Client: The target is UPF0235 protein CVT80_05070 from Alphaproteobacteria: MAARPRVSAEFDPAPFLDGTPFAVRATPRAGAEALRCEPGPPPVLHVRVTAPPDAGRANAAVVALLARALGVPKTRLELLRGGSGRDKLFRVRP

The starting antibody Fv is: VH: QVQLVQSGAEVKKPGASVKVSCKAFGYTFTKHLIHWVRQAPGQGLEWVGWINPKNGETNYAQKFQGRVTMTRDTSISTAYMELSRLRSDDTAVYYCARLHFVRSSLDIWGQGTMVTVSS VL: DIQMTQSPSSVSASVGDRVTIACRASESVIEYLNWYQQRPGKAPQLLIYAADRLHSGVPSRFSGSGSGTDFTLTINSLQPEDFATYYCQQGKTTPLTFGGGTKLEIK

Backbone model:
Amino acid sequence: MAARPRVSAEFDPAPFLDGTPFAVRATPRAGAEALRCEPGPPPVLHVRVTAPPDAGRANAAVVALLARALGVPKTRLELLRGGSGRDKLFRVRP
Amino acid sequence: QVQLVQSGAEVKKPGASVKVSCKAFGYTFTKHLIHWVRQAPGQGLEWVGWINPKNGETNYAQKFQGRVTMTRDTSISTAYMELSRLRSDDTAVYYCARLHFVRSSLDIWGQGTMVTVSS
Amino acid sequence: DIQMTQSPSSVSASVGDRVTIACRASESVIEYLNWYQQRPGKAPQLLIYAADRLHSGVPSRFSGSGSGTDFTLTINSLQPEDFATYYCQQGKTTPLTFGGGTKLEIK
């Protein structure tokens, strides 16, 4: 497993694993990978990735970061909305 | 067990203020927003606002802007809602409720505090 | 603001019946739609979150469906404890808004 991204000590991945859709706001071309949770409504995971902002590379980096932070394989992550924008909706398949 | 326990019923005159407390048990108080919702007798549910217990940030429904103040004391896991310049149509049960930080749902409710405003 | 329109406002039914309650949002709330049950004199209790997910401890006779703007709560095989008022609520954006309620009464 690659090194985990910078995540708040308060982050708890467990509630994200039940198939409930959750919002992600992506920031590409960041200086370092990071994740933080802004509580709702709706809750938003703010995800910083070092990848350039083009949708394919940014999306792949966001998926990789989320998989590591949540402790799940990438194949369990489903992008529901927002493939080309910064605001995305994901879920973790059971 | 996870619960929210509210202060007791209040009777107030028009023009007064009321401060309702909401104490959290059984979870990390600063992890979830606390929302306030009221219900006038025989009526539906009306959102008043929220407070983020971690940093004290608030958001109020426009109807209450300028009359409501929400605060918290993290050392005793307690949220407060103060409503000023009370009028008879503020008579309602006031609930605090926890918004689950992932599910965006009010999953734990206090028992309610009846506030009666009568002249 | 997102208006939530709930119908019917009341329904009379018998134990064992199936009841369906509708909720419509004035704009898409995606799947951020919650259902609450309120028994007389009690606080509301969460039944369903994210449109179709049962809250812990809620009997399987309750189900939710829908996405976007049109949502449904279904209660299969009504029990005596199900006679209450039901509210939908959108959790997508502030101000949080509730439907007007559906009072379910014994026939």

Consultant: Every structure and effect on binding I describe comes from a prediction model, not a laboratory measurement.

Client: Numbering each chain sequentially, heavy-chain Asn52 in CDR-H2 only grazes target Pro39. What would you anticipate from Asn52Lys?

Consultant: A large decline in predicted binding, with no reliable placement of the antibody. The longer, charged lysine may not fit, though so faint a contact explains little. The starting design remains our reference, the best so far.

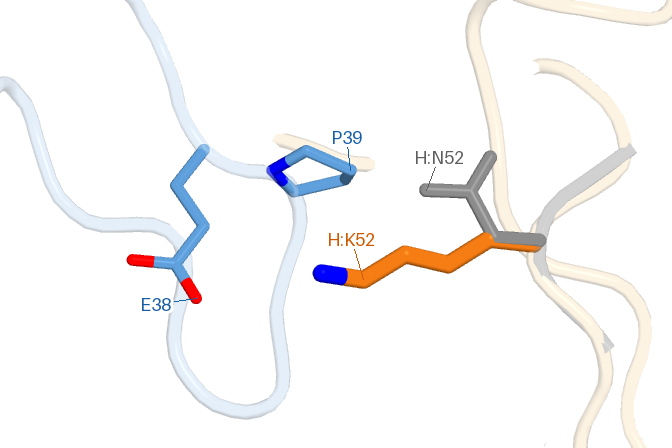
Heavy-chain Asn52Lys is overlaid on the earlier pose near target Glu38 and Pro39, with the old side chain gray, the new one orange and target residues blue. Throughout, dashed lines are the polar contacts of just the one model drawn; only those that persist from model to model count as bonds in the text.

Client: Light-chain Lys92 in CDR-L3 brushes target Pro41 and Pro42. Does Lys92Gln tighten or loosen the modelled complex?

Consultant: It loosens it greatly, and the binding arrangement becomes uncertain. Lysine's slight contacts don't account for that.

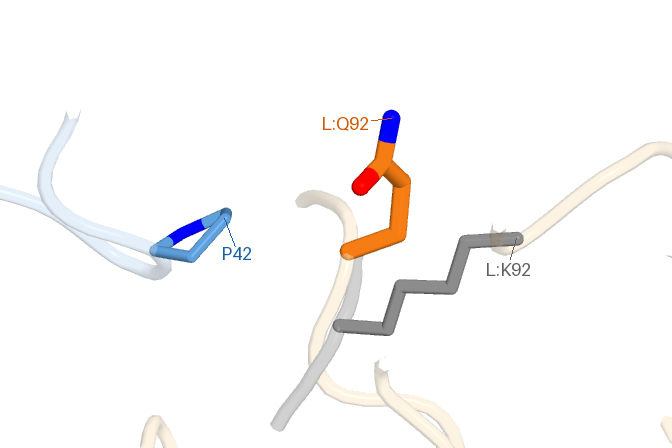
Light-chain Lys92Gln is shown beside target Pro42.

Client: Heavy-chain Leu33 in CDR-H1 rests on target Pro39, and light-chain Tyr32 in CDR-L1 on Pro42. Is heavy-chain Leu33Gln + light-chain Tyr32Trp a stronger or weaker binder than the reference?

Consultant: A stronger one in the prediction, so both replacements carry forward. Gln33 skims target Gly40 and Pro41, while Trp32 spans Ala23, Pro42 and Leu89. Heavy-chain contacts shift too: Phe101 gains target Pro39 and Pro43, and Val102 gains Thr20, while His35, Leu99 and Ser104 lose Pro41, Gly40 and Pro43, respectively. Better nonpolar packing may be responsible, but neither replacement can take individual credit.

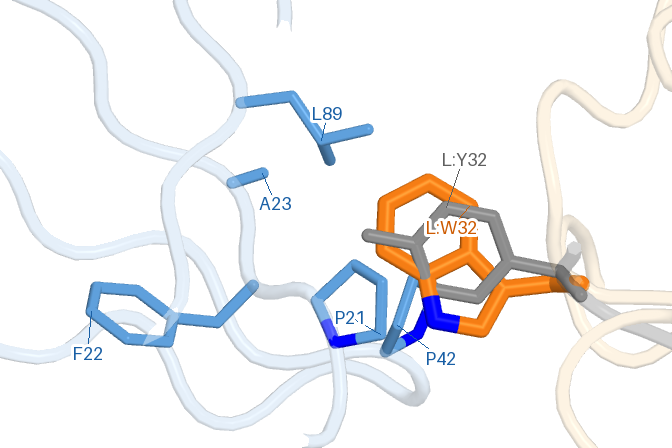
Light-chain Tyr32Trp is shown with target Pro21, Phe22, Ala23, Pro42 and Leu89.

Client: Heavy-chain Phe101 in CDR-H3 nestles against target Phe16, Cys37, Pro39 and Pro43. Is Phe101Tyr deleterious?

Consultant: No, it is predicted to be about neutral, and the reference keeps phenylalanine. Tyrosine trades those contacts for target Pro15, and heavy-chain Val102 loses Thr20. Gains elsewhere may compensate: heavy-chain Lys31 forms a salt bridge with target Asp12, and light-chain Tyr49 and Leu96 meet target Thr20 and Pro41.

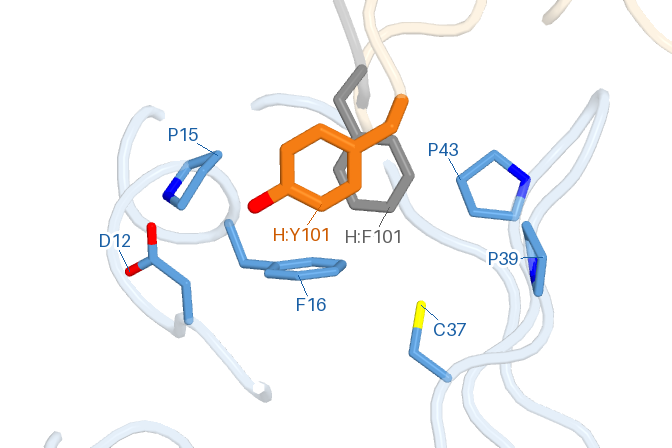
Heavy-chain Phe101Tyr is shown among target Pro15, Phe16, Cys37, Pro39 and Pro43.

Client: Light-chain Thr94 in CDR-L3 just reaches target Pro41. Could Thr94Met cost the binder some grip?

Consultant: Yes, the modelled grip loosens, so threonine stays. Methionine presses against Pro41, but light-chain Trp32 loses target Ala23. The extra bulk may disturb the neighboring fit.

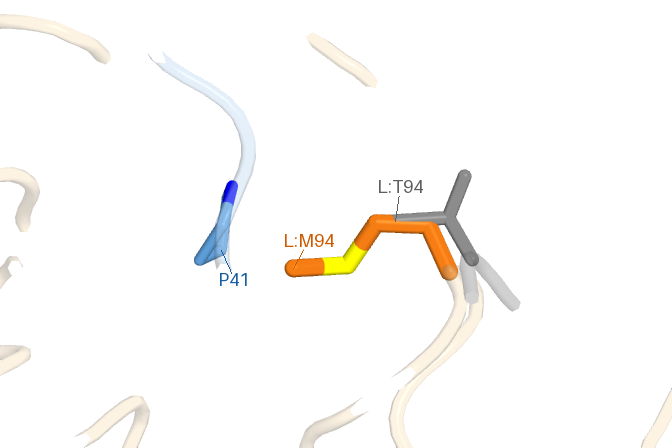
Light-chain Thr94Met is shown beside target Pro41.

Client: Light-chain Trp32 covers target Ala23, Pro42 and Leu89. What would you expect from Trp32Phe?

Consultant: An improvement in predicted binding, making this the reference. Phenylalanine keeps only Pro42 at this step. A compact, nonpolar ring may sit more comfortably against that proline, even though it touches less of the target.

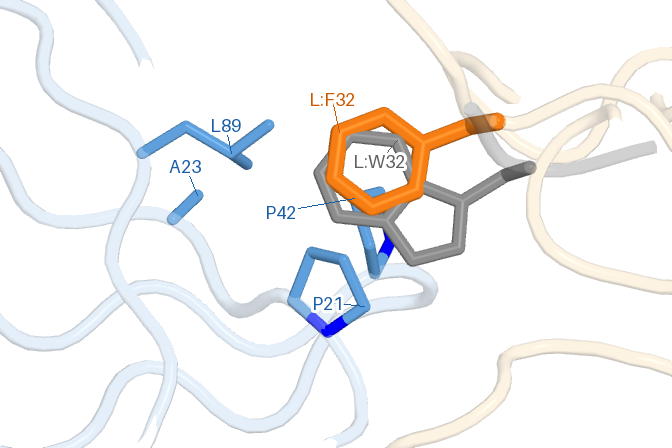
Light-chain Trp32Phe is shown with target Pro21, Ala23, Pro42 and Leu89.

Client: Light-chain Arg53 in CDR-L2 hydrogen-bonds to the target's Gly19 backbone and lies against Pro21, close to the like-charged Arg91. With Phe32 on target Pro42, does light-chain Phe32Thr + Arg53Tyr tighten or loosen the complex?

Consultant: It loosens the modelled complex severely, leaving no trustworthy arrangement, and neither replacement is kept. Losing the ring, the hydrogen bond or both could be the cause.

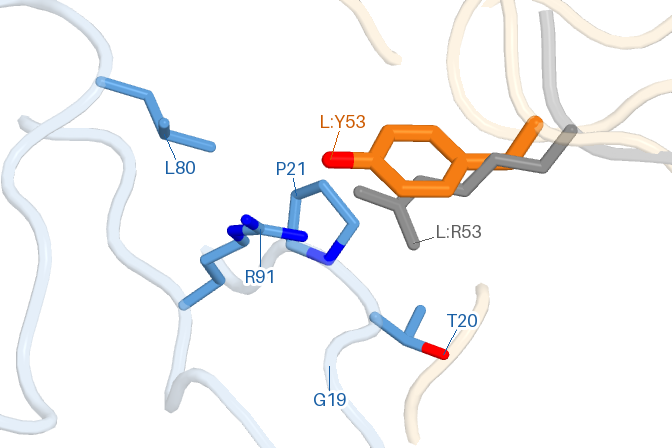
Light-chain Arg53Tyr is shown with target Gly19, Thr20, Pro21, Leu80 and Arg91.

Client: Back at light-chain Lys92, on the fringe of target Pro41 and Pro42, does Lys92Tyr make a stronger or weaker binder?

Consultant: A weaker one, by prediction, although tyrosine grazes the same prolines. Since glutamine also fares badly, lysine's charge may matter in a way these contacts don't reveal. Lysine stays.

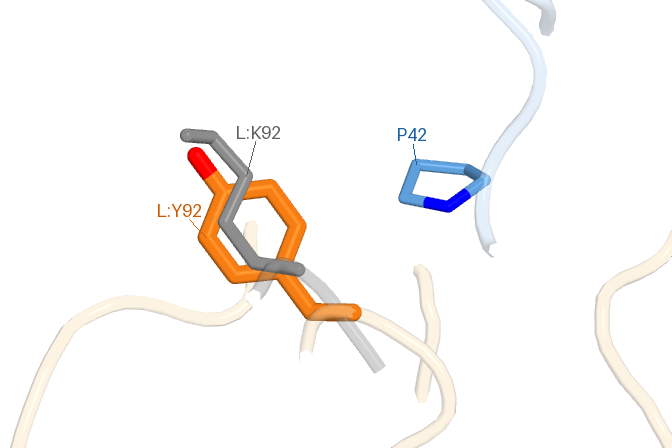
Light-chain Lys92Tyr is shown beside target Pro42.

Client: Heavy-chain Arg103 in CDR-H3 forms a salt bridge with target Asp18 and leans on Thr20, while light-chain Phe32 meets Pro42. Is heavy-chain Arg103Asp + light-chain Phe32Trp deleterious?

Consultant: Yes, strongly so in the model, which finds no dependable pose, and the reference stands. Aspartate probably repels target Asp18, but the less favored tryptophan also returns, so the blame can't be divided.

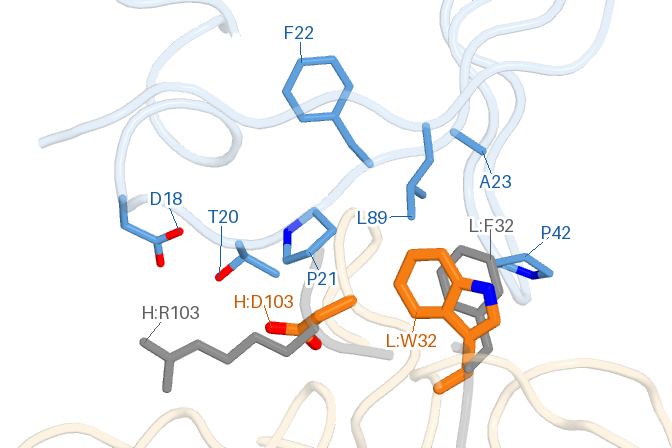
Heavy-chain Arg103Asp + light-chain Phe32Trp is shown with target Asp18, Thr20, Ala23, Pro42 and Leu89.

Client: Could heavy-chain Arg103Ser alone, at that same contact with target Asp18 and Thr20, cost some grip?

Consultant: Yes, the predicted grip loosens, so arginine stays. Serine has no salt bridge and hardly reaches Thr20, and heavy-chain Gln33 loses a hydrogen bond to target Gly40. This suggests that arginine's charge and reach help seat the antibody.

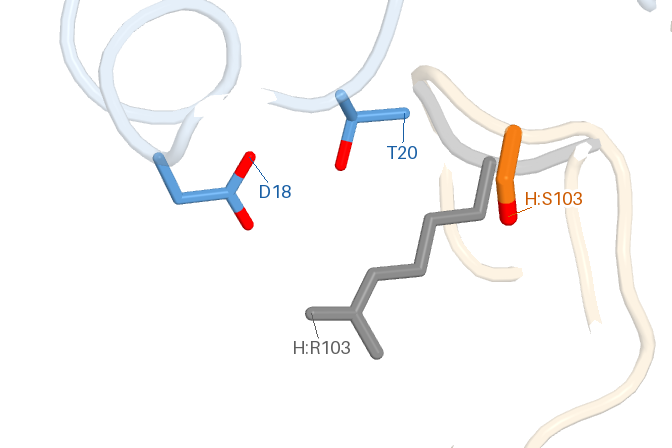
Heavy-chain Arg103Ser is shown with target Asp18 and Thr20.

Client: In the reference, heavy-chain Gln33 makes that bond to the target's Gly40 backbone. What do you anticipate from Gln33Tyr?

Consultant: A large decline in computed binding, so glutamine stays. Tyrosine only brushes target Pro39 and Gly40, though light-chain Tyr49 picks up Thr20. The rigid ring probably can't position a hydrogen-bond donor as glutamine does.

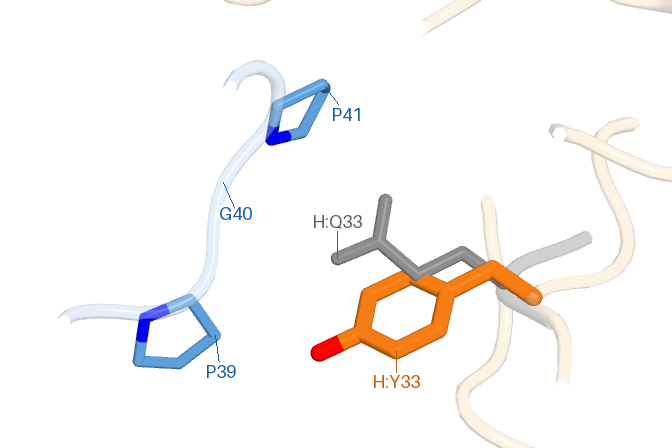
Heavy-chain Gln33Tyr is shown with target Pro39, Gly40 and Pro41.

Client: Heavy-chain Val102 in CDR-H3 sits against target Pro15, Phe16 and Thr20, and light-chain Phe32 against Pro42. Does heavy-chain Val102Asn + light-chain Phe32Trp tighten or loosen the complex?

Consultant: It loosens the predicted complex sharply, with no credible placement, so both are dropped. Polar asparagine likely suits that mostly nonpolar patch poorly, but tryptophan may contribute too.

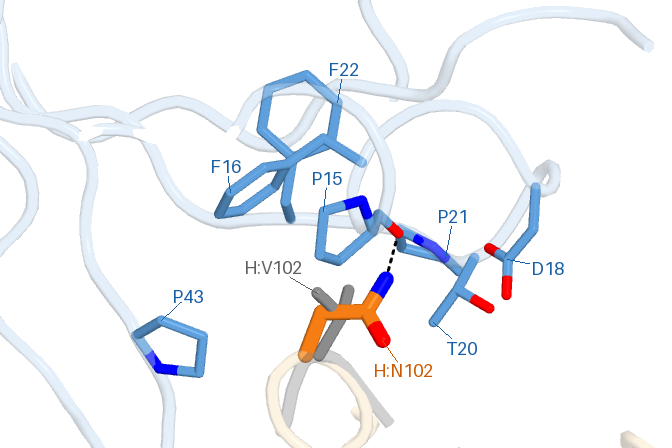
Heavy-chain Val102Asn is shown among target residues including Pro15, Phe16 and Thr20.

Client: Light-chain Gly91 in CDR-L3 makes only glancing contact with target Pro41 and Pro42. Is Gly91Ala stronger or weaker than the reference?

Consultant: It is predicted to be stronger, and becomes the reference. The contacts remain slight and don't explain the gain. Alanine may steady the loop by restricting its backbone.

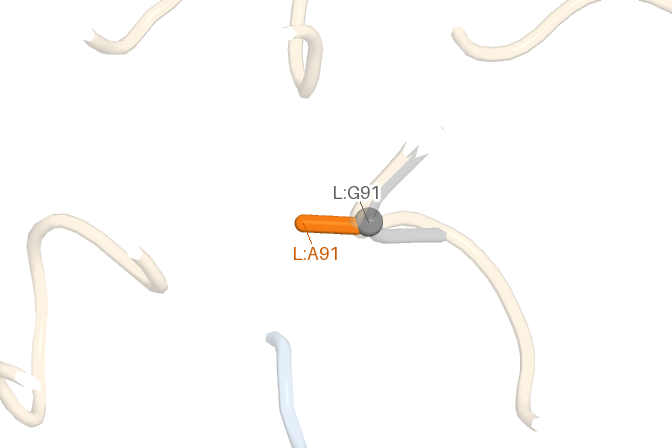
Light-chain Gly91Ala is shown with no target residue close enough to draw.

Client: With light-chain Ala91 still just skirting those prolines, is Ala91Leu deleterious?

Consultant: Yes, predicted binding falls, and alanine stays. Leucine also merely grazes them, while heavy-chain Ser104 loses target Pro42 and light-chain Leu96 loses Pro41. Its branched side chain may crowd its neighbors.

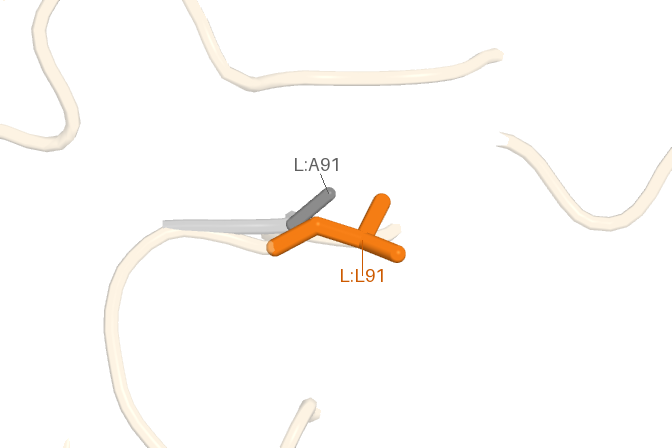
Light-chain Ala91Leu is shown with no target residue within drawing range.

Client: Could light-chain Ala91Met, at the same marginal contact, cost some grip?

Consultant: No, the modelled grip stays about as before, and the reference keeps alanine. Methionine settles on target Pro41, perhaps offsetting the contacts lost between light-chain Leu96 and that proline, and between heavy-chain Val102 and target Thr20. Its unbranched chain may adapt better than leucine's, so size alone seems a poor guide.

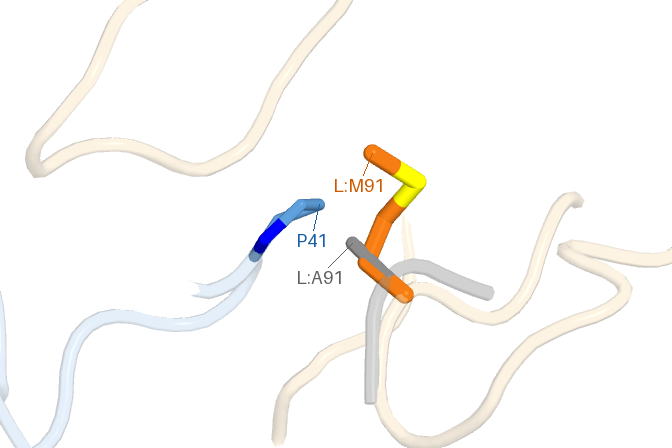
Light-chain Ala91Met is shown beside target Pro41.

Client: Light-chain Glu31 in CDR-L1 forms a salt bridge with target Arg81. What would you expect from Glu31Ile?

Consultant: An improvement in predicted binding, and it carries forward. Isoleucine gives up the bridge and lies against target Leu89. Covering that nonpolar side chain may be worth more than a charge pair that competes with water.

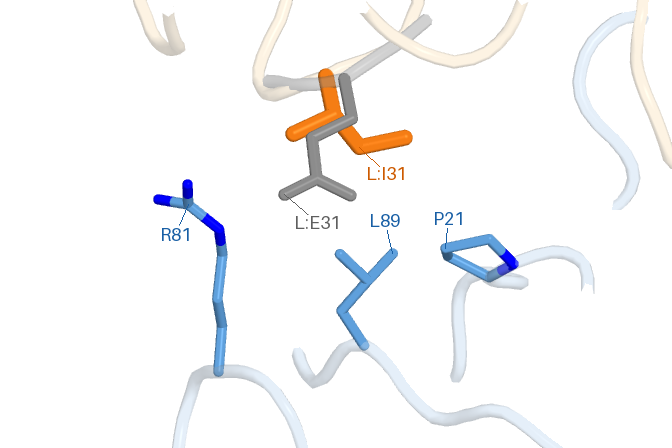
Light-chain Glu31Ile is shown with target Pro21, Arg81 and Leu89.

Client: Which design is best overall?

Consultant: The one carrying heavy-chain Leu33Gln and light-chain Glu31Ile + Tyr32Phe + Gly91Ala, which is predicted to bind far better than the start, with a confidently modelled interface.

Its sequence is: VH: QVQLVQSGAEVKKPGASVKVSCKAFGYTFTKHQIHWVRQAPGQGLEWVGWINPKNGETNYAQKFQGRVTMTRDTSISTAYMELSRLRSDDTAVYYCARLHFVRSSLDIWGQGTMVTVSS VL: DIQMTQSPSSVSASVGDRVTIACRASESVIIFLNWYQQRPGKAPQLLIYAADRLHSGVPSRFSGSGSGTDFTLTINSLQPEDFATYYCQQAKTTPLTFGGGTKLEIK

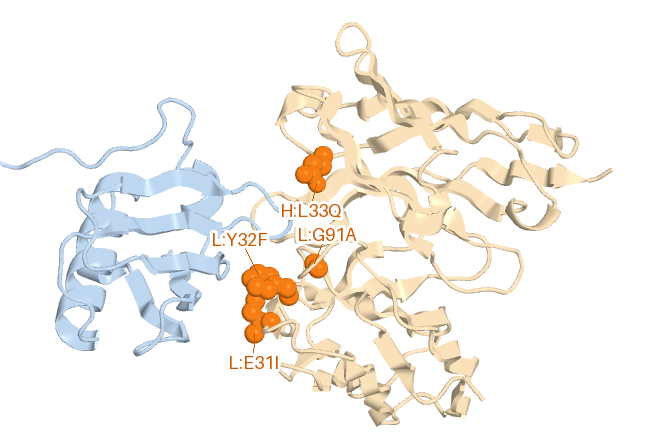
The whole final complex shows the target in pale blue, the binder in pale orange and side chains that differ from the start as orange spheres.

Client: What does this target want from a binder?

Consultant: The predictions favor nonpolar packing around its prolines, supported by a few polar anchors. On the heavy chain, that means aromatic Phe101 and nonpolar Val102 against target Pro15 and Phe16, positive Arg103 facing target Asp18, and Gln33 bonding to the target's Gly40 backbone.

On the light chain, they favor hydrophobic Ile31 on target Leu89, the compact Phe32 ring on target Pro42 and Leu89, and Arg53 at the target's Gly19 backbone. Position 91 takes alanine, or methionine about equally, and 92 prefers lysine for unclear reasons. The evidence for heavy-chain Val102 and light-chain Arg53 is less direct, since each changes only alongside another replacement.

The predictions argue against lysine at heavy-chain 52, tyrosine at heavy-chain 33 and losing the positive charge at heavy-chain 103. On the light chain, they disfavor tryptophan in place of Phe32, leucine at 91 and methionine at 94.